# Designing a nanobody against ferrous iron transport protein A

The target is ferrous iron transport protein A from Eubacteriales: MPCGYVFCPVIYINEKEKDFMCLETFDLSHLPIGCRGTIVAINASGMEKNRFIDLGLAPSQSIKSLFRSPAKNPTAYEVMGAVFALRSEDAEKIIVRSESQS

The starting binder is a nanobody: QVQLVESGGGLVQAGGSLRLSCAVSGRTDSIAAVGWFRQAPGKEREFVAGIWRGFEEGYVADSAKGRFTISRDNAKNSVYLQMDSLKPEDTALYYCAAKDDGFIIRIRPVDEYDYWGQGTQVTVSS

The two are predicted to dock like this:
Amino acid sequence: MPCGYVFCPVIYINEKEKDFMCLETFDLSHLPIGCRGTIVAINASGMEKNRFIDLGLAPSQSIKSLFRSPAKNPTAYEVMGAVFALRSEDAEKIIVRSESQS
Amino acid sequence: QVQLVESGGGLVQAGGSLRLSCAVSGRTDSIAAVGWFRQAPGKEREFVAGIWRGFEEGYVADSAKGRFTISRDNAKNSVYLQMDSLKPEDTALYYCAAKDDGFIIRIRPVDEYDYWGQGTQVTVSS
């Protein structure tokens, strides 16, 4: 799938009925490998938020998913030249919008 | 409590290959990342490649992308740097370094790493 797609998770209305809710924004753990996302929000507070900001994880910044461990957790990311690994639990706190293919 | 021993350095012609090994011993279960660094005479120590615990792939510096590959063998507690298409500019003392576990592990900065080996010399002649 090319970069810039929307994320469309399945939701259940009831046991017999399901639907898709396509999202323009989604948490970082759903950003496909090789794609960039623009950070729109950081759902953390206090010291944890400060540690994310020190990495360059701030609204309007571009972050790239590089590759995943075999267990698909953690994932390696790049922002502003910093390269680091995040576990899914931490990546879920960072909300992004997919960037169009450049 | 953690010891690193590099091996595999030597003299090689430009265009040749070497494989460096880093044997990690001691309390290895706390090691979150292993990195390779190099220092040429008169230059600062620079990042070459690194690999986090749990990954099969590592990250390679731009100057070595496509030429160097980092890998690990968990059964031997060893990390390897395969260096292909060597250039005279690759001549340096190569160090292995290890980082204790932490919340978020950056792979590039030299000051992130807690343990260092003594280094193995790589010399690439033209």

The site combines target strands carrying F67, A76 and V83 to L86, neighbouring loops, and a helix bearing R51, F52 and L55. The binder's CDR2 loop lies around target F67, while CDR3 reaches the helix and the strand at V83. Residues are numbered sequentially along each chain, with no antibody scheme.

The structures here are computed rather than measured, as is every verdict on whether binding rises, falls or holds. Each trial makes substitutions in the template, the best design so far, and is compared with it.

1. Does the W52F, F55M variant gain or lose affinity? It is predicted to lose a great deal. In the template, binder W52 lies against target F67, A76, V83, F84 and A85, while binder F55 covers F67 to S69, P74 to A76, and A85. The variant cannot be placed reliably on the target. Both replacements stay hydrophobic but are smaller, so lost surface coverage is a possible cause.

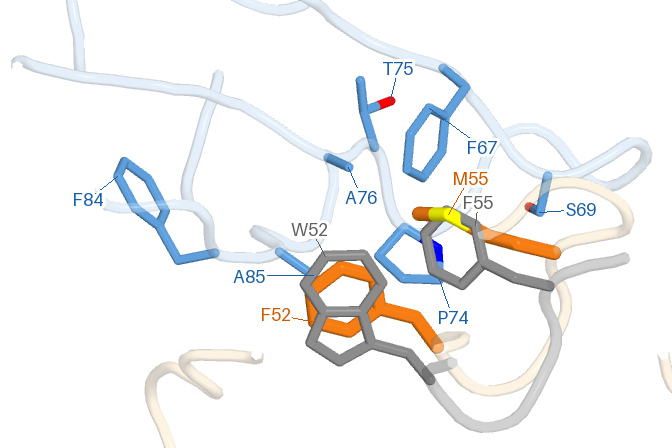
W52F and F55M near target F67, P74, A76 and A85, with old side chains in gray, new ones in orange and target residues in blue. Throughout, dashed lines are the polar contacts of just the one model drawn; the discussion ignores those that don't recur across predictions.

2. Would W52F with F55Y outcompete the template? No, it is predicted to lose by a wide margin. Position 55 stays aromatic this time, gaining a hydroxyl, yet again no dependable binding arrangement emerges. Suspicion falls on the shared W52F, although neither trial tests it alone.

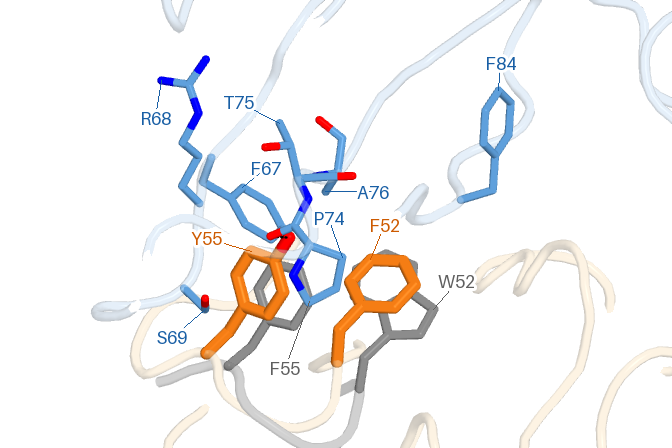
W52F and F55Y with target F67, S69, P74 and F84.

3. True or false: G58V with Y59F boosts affinity? False; predicted affinity drops sharply. Binder G58 only grazes target F67, and Y59 rests against target L66 and V83. Valine restricts a flexible backbone position and phenylalanine removes a hydroxyl, but the modelled complex is too uncertain to show which matters.

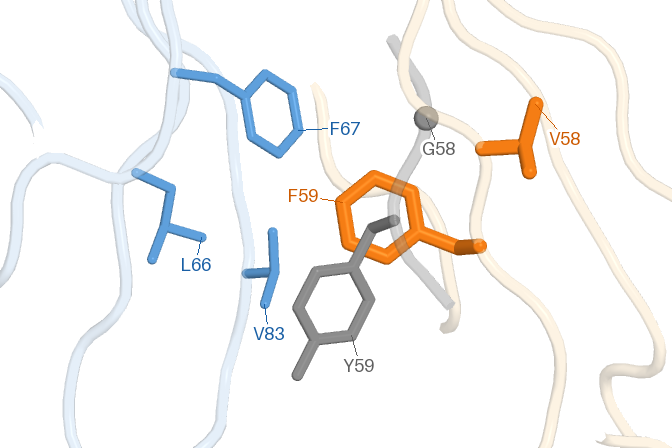
G58V and Y59F beside target L66, F67 and V83.

4. Should we expect W52Y to bind less well than the template? Yes, much weaker binding is predicted. This substitution alone leaves the binder without a credible placement. Tyrosine is aromatic, but its single ring probably cannot span the patch from target F67 to A85 as tryptophan's fused rings do.

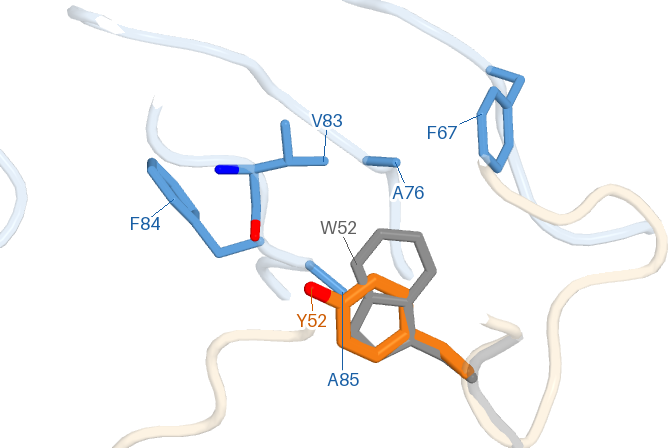
W52Y, laid onto the template's pose, with target F67, A76, V83, F84 and A85.

5. Does I104L with R106F improve or worsen binding? It worsens predicted binding greatly. Binder I104 nestles among target F52, L55, F84 and L86, and R106 also touches target L55. Leucine shifts the branch point of one side chain, while phenylalanine replaces a flexible, charged one with a rigid ring. With no trustworthy structure for the variant, the two effects cannot be separated.

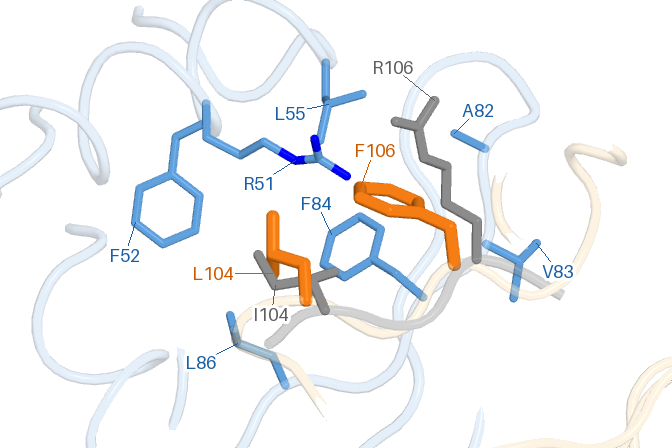
I104L and R106F among target F52, L55, F84 and L86.

6. Is affinity gained or lost with W52S and Y59F? The prediction is a heavy loss, and the binder's position becomes uncertain. Serine is far too small to cover the hydrophobic surface under W52, which could be explanation enough. The hydroxyl removed at position 59, near target L66 and V83, may or may not contribute.

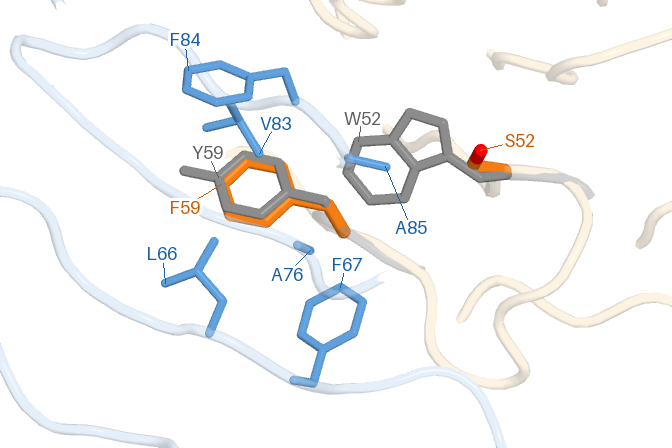
W52S and Y59F, overlaid on the template's pose, with target L66, F67, V83 and A85.

7. Would the G54P, F55Y variant beat the template to the target? No, it is expected to fall far behind. Binder G54 brushes target S69 and P70, next to the broad contact made by F55. Proline may bend this loop unfavourably, or the added hydroxyl may fit poorly; the variant has no reliable pose to tell us.

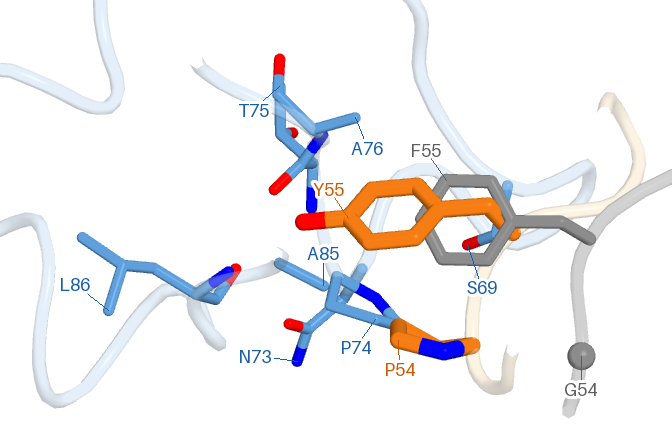
G54P and F55Y, superimposed on the template's pose, near target S69, P74, T75 and A76.

8. Is it true that G58S raises affinity? No, computed affinity falls steeply, and the complex is no longer well defined. The faint contact between G58 and target F67 does not explain so large an effect. Since both serine and valine appear in much poorer variants, the loop may need glycine's backbone freedom or its lack of bulk.

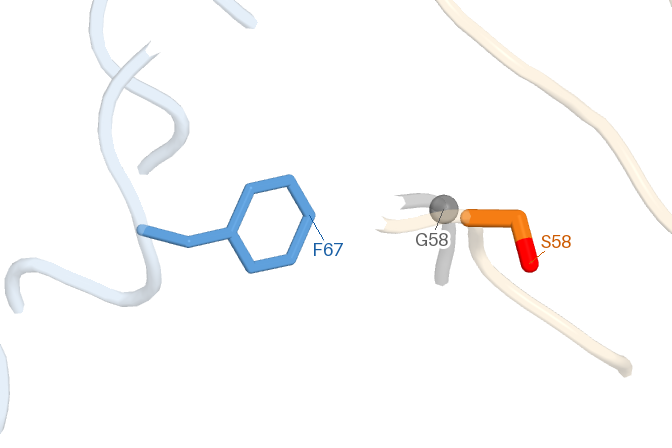
G58S next to target F67.

9. Would one anticipate weaker binding from Y59I with R106K? Yes, far weaker in the prediction. Isoleucine removes the ring that meets target L66 and V83, and lysine keeps the charge beside target L55 while changing its shape. Both keep some of the old chemistry, yet no convincing complex forms in the model, and neither can be singled out.

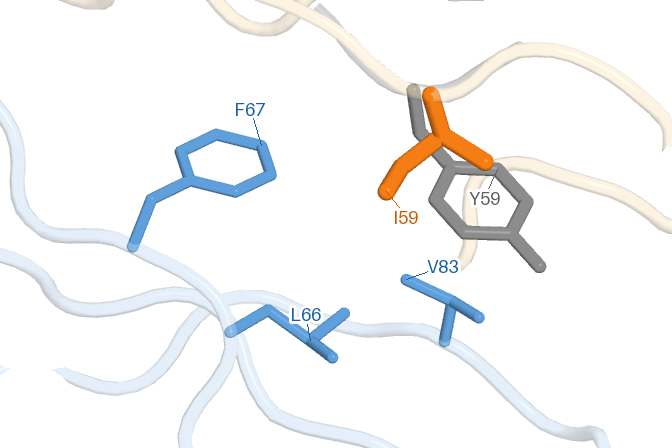
Y59I with target L66, F67 and V83.

10. Does W52Q help or hurt binding? It is predicted to hurt badly, leaving the binder's placement unresolved. Glutamine offers a flexible, polar side chain to the largely nonpolar patch around target F67, V83 and F84. Like W52Y, this lone substitution points to a need for tryptophan's broad face.

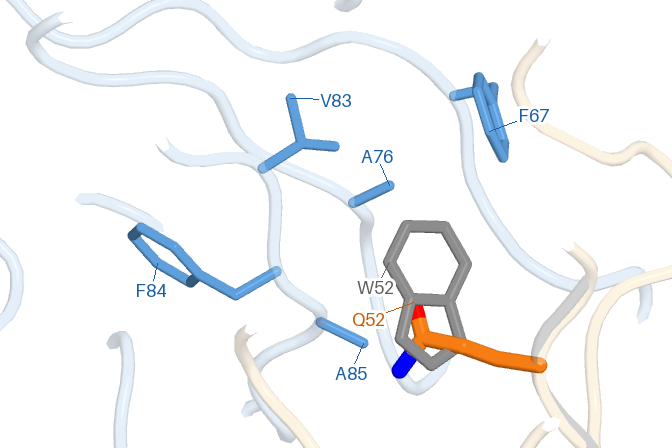
W52Q, set onto the template's pose, with target F67, A76, V83, F84 and A85.

11. Does the E57Q, R108K variant gain or lose affinity? It gains predicted affinity. Binder Q57 keeps the contact with target F67 while shedding a negative charge. K108 preserves the hydrogen bond to the backbone of target G81 and now also leans on V83. Binder I105 gains a backbone hydrogen bond with target A85, suggesting that CDR3 sits more snugly along the strand. The credit belongs to the pair, and both substitutions enter the template.

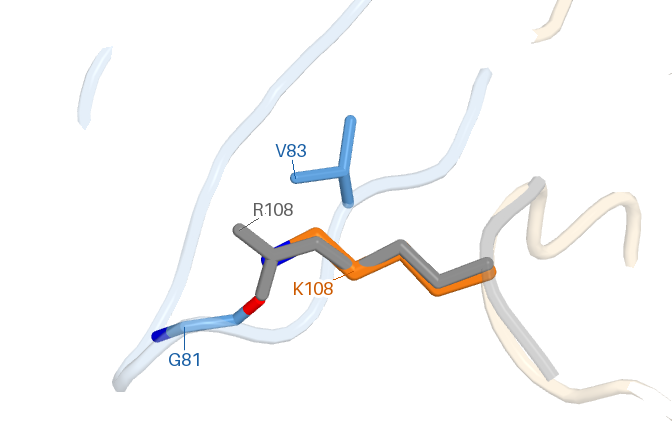
R108K beside target G81 and V83.

12. Would I105T with R106P outcompete the template? Yes, the prediction says it would. T105 keeps the backbone hydrogen bond with target A85, and P106 still touches target L55. Binder E112 gains a salt bridge with target R51, although binder K99 also comes near that arginine, bringing like charges together. Proline may steady the loop, and removing R106 takes a positive charge away from the helix. Both substitutions are carried forward.

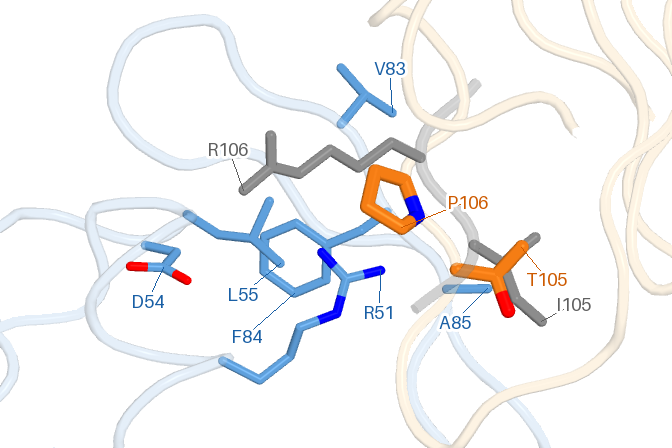
I105T and R106P with target R51, L55, F84 and A85.

13. True or false: F55L boosts affinity? True, predicted affinity goes up. Binder L55 retains the contacts with target F67, R68, S69 and P74, but gives up those with T75 and A85. A smaller footprint does not itself explain the gain; perhaps leucine fits this loop with less strain. F55L joins the template.

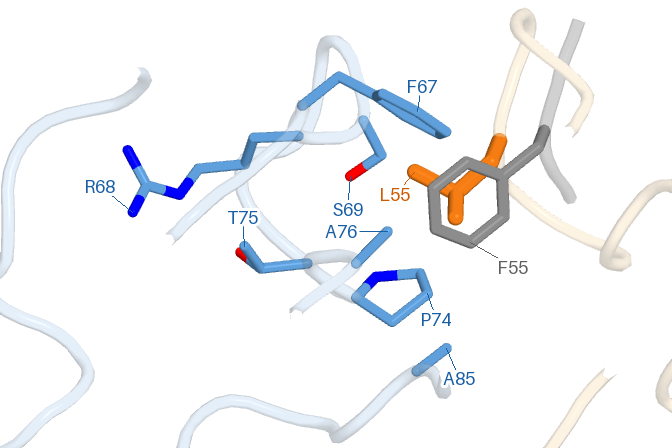
F55L against target F67, R68, S69, P74, T75 and A85.

14. Should T105R with I107L bind less well than the template? Yes, weaker binding is expected. L107 keeps isoleucine's side-chain contact and backbone hydrogen bond with target V83. R105, however, loses the backbone bond to target A85 and only skims F84. Target R87 also loses the salt bridge with binder D101 and the hydrogen bond to the backbone of binder G102 that it has in the template. Binder K99 moves away from target R51, evidently without compensating. The contacts make T105R the likelier cause, though it is not tested alone.

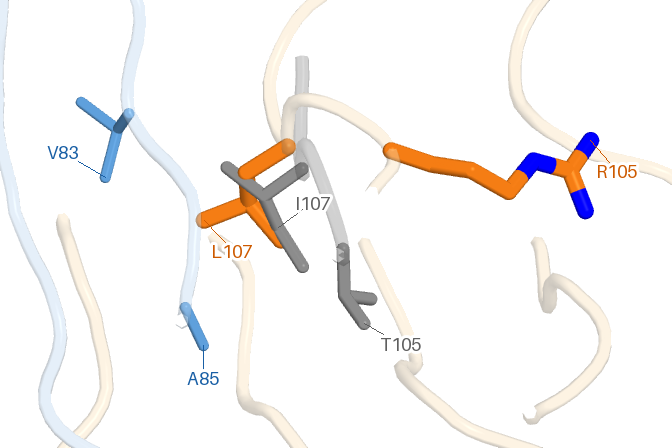
T105R and I107L along target V83 and A85.

15. Does Q57G with G102D improve or worsen binding? Neither; the prediction is about neutral. G57 gives up most of the contact with target F67. D102 adds a salt bridge with target R51 and keeps its backbone hydrogen bond to R87. A loss and a gain may cancel, or both may be minor, and the template stays unchanged.

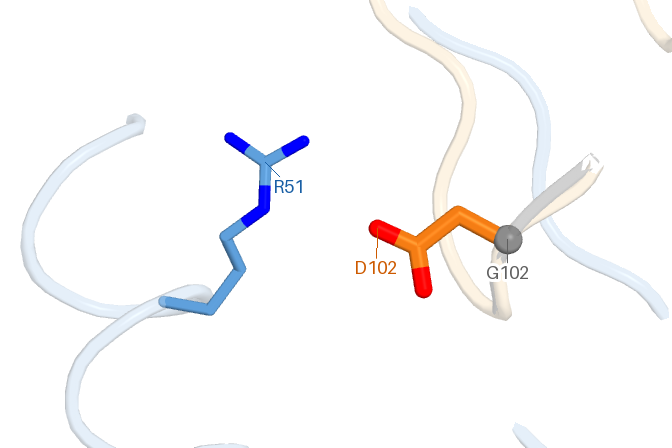
G102D near target R51.

16. Is affinity gained or lost with W52Y and D101E? Much is lost, according to the prediction. Y52 touches target F84 and A85 and hydrogen-bonds to their backbone, but no longer reaches F67, A76 or V83. E101 fails to keep the salt bridge with target R87, despite carrying the same charge. Binder G102 loses its bond to R87 too, and binder E56 leaves target P70. Trial 4 suggests that W52Y could account for much of the damage.

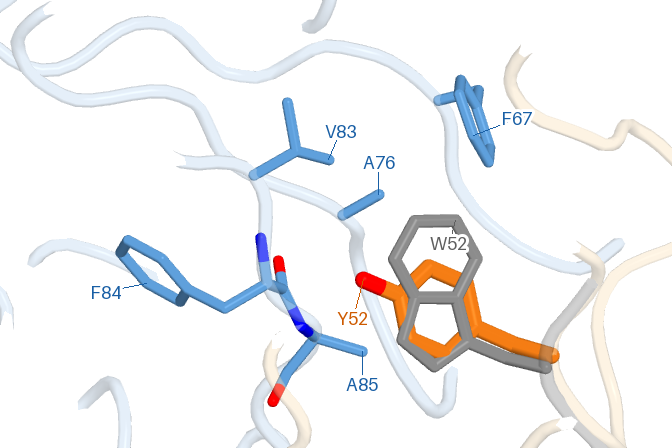
W52Y with target F67, A76, V83, F84 and A85.

17. Would the T105I variant outcompete the template? Probably not; they are predicted to be evenly matched. Restoring isoleucine preserves the backbone hydrogen bond with target A85, so threonine's hydroxyl seems dispensable. This hints that R106P mattered more in trial 12. The template keeps T105.

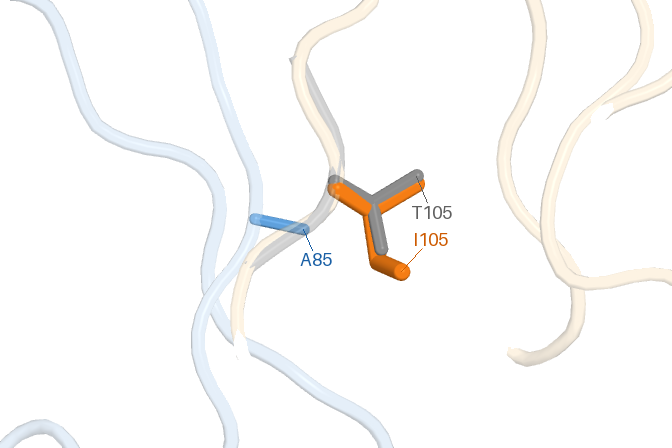
T105I beside target A85.

18. Is it true that W52V with T105W raises affinity? No, predicted affinity goes far down. Of tryptophan's former partners, V52 keeps only target A85. W105 holds its backbone bond and adds contacts with target P74, A85 and R87, while binder I107 reaches target F84 and K108 forms a backbone bond with V83. Meanwhile, binder E56, K99 and P106 move away from target P70, R51 and L55, respectively. The new CDR3 contacts apparently cannot replace what is lost at position 52.

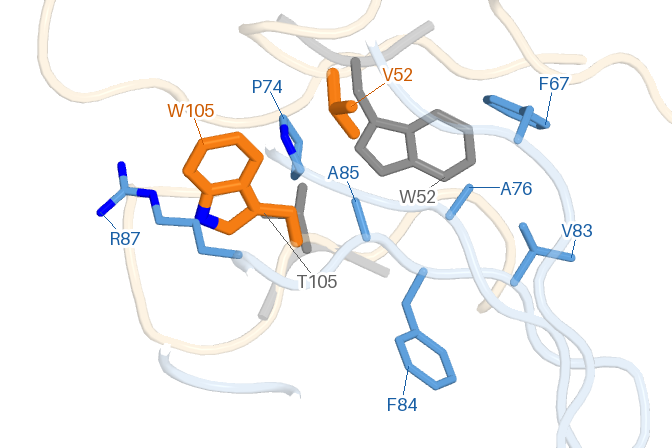
W52V and T105W with target F67, P74, F84, A85 and R87.

19. Would one anticipate weaker binding from W52V with Q57E? Yes, the modelled binding is much weaker. The restored E57 still touches target F67, but V52 again reaches only A85. Binder I107 gains target F84, while D101 and G102 lose their bonds to target R87. With every other replacement of W52 also faring badly, valine is the more probable cause.

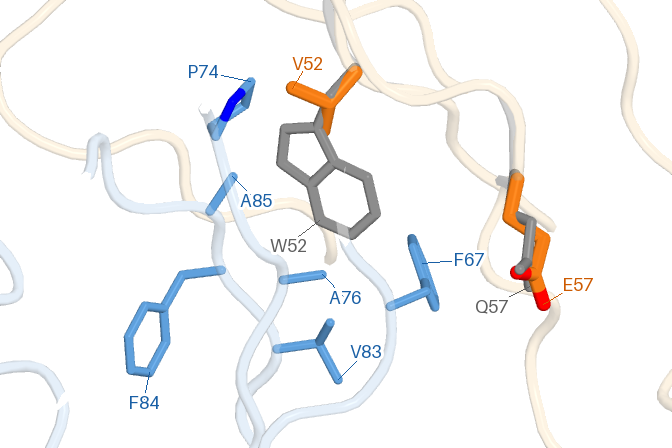
W52V and Q57E with target F67, A76, V83, F84 and A85.

The best design overall comes from trial 13 and carries F55L, E57Q, I105T, R106P and R108K. It is predicted to bind far better than the starting nanobody, with a confidently modelled interface.

Its sequence is: QVQLVESGGGLVQAGGSLRLSCAVSGRTDSIAAVGWFRQAPGKEREFVAGIWRGLEQGYVADSAKGRFTISRDNAKNSVYLQMDSLKPEDTALYYCAAKDDGFITPIKPVDEYDYWGQGTQVTVSS

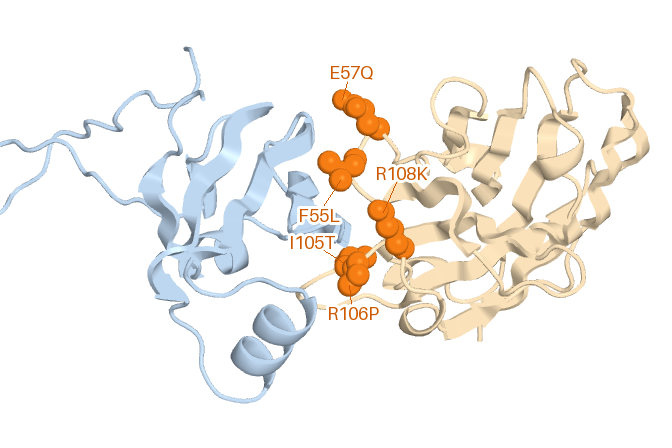
The whole final complex, with the target in pale blue, the binder in pale orange and side chains that differ from the start as orange spheres.

So what does this target want? In CDR2, the predictions favor tryptophan at binder position 52, spanning target F67, A76 and V83 to A85. They prefer leucine to phenylalanine at 55, against target F67 to S69 and P74. Glycine at 58 looks worth preserving, and so does tyrosine at 59, although it is only ever changed alongside another residue.

In CDR3, they favor a backbone that pairs with the target's strand, binder 105 with A85 and binder 107 with V83. Threonine and isoleucine serve about equally at 105. The best design puts hydrophobic F103, I104 and P106 against the target's helix, with I104 also reaching F84 and L86, and K108 beside target G81 and V83. Acidic D101 and E112 meet target R87 and R51, respectively.

The predictions argue most strongly against shrinking W52 or adding a side chain at G58 and, more tentatively, against arginine at 105 or disturbing the bonds to target R87. Extra contacts alone are a poor guide, since the variant with an added salt bridge at 102 only ties, while the smaller leucine at 55 comes out ahead.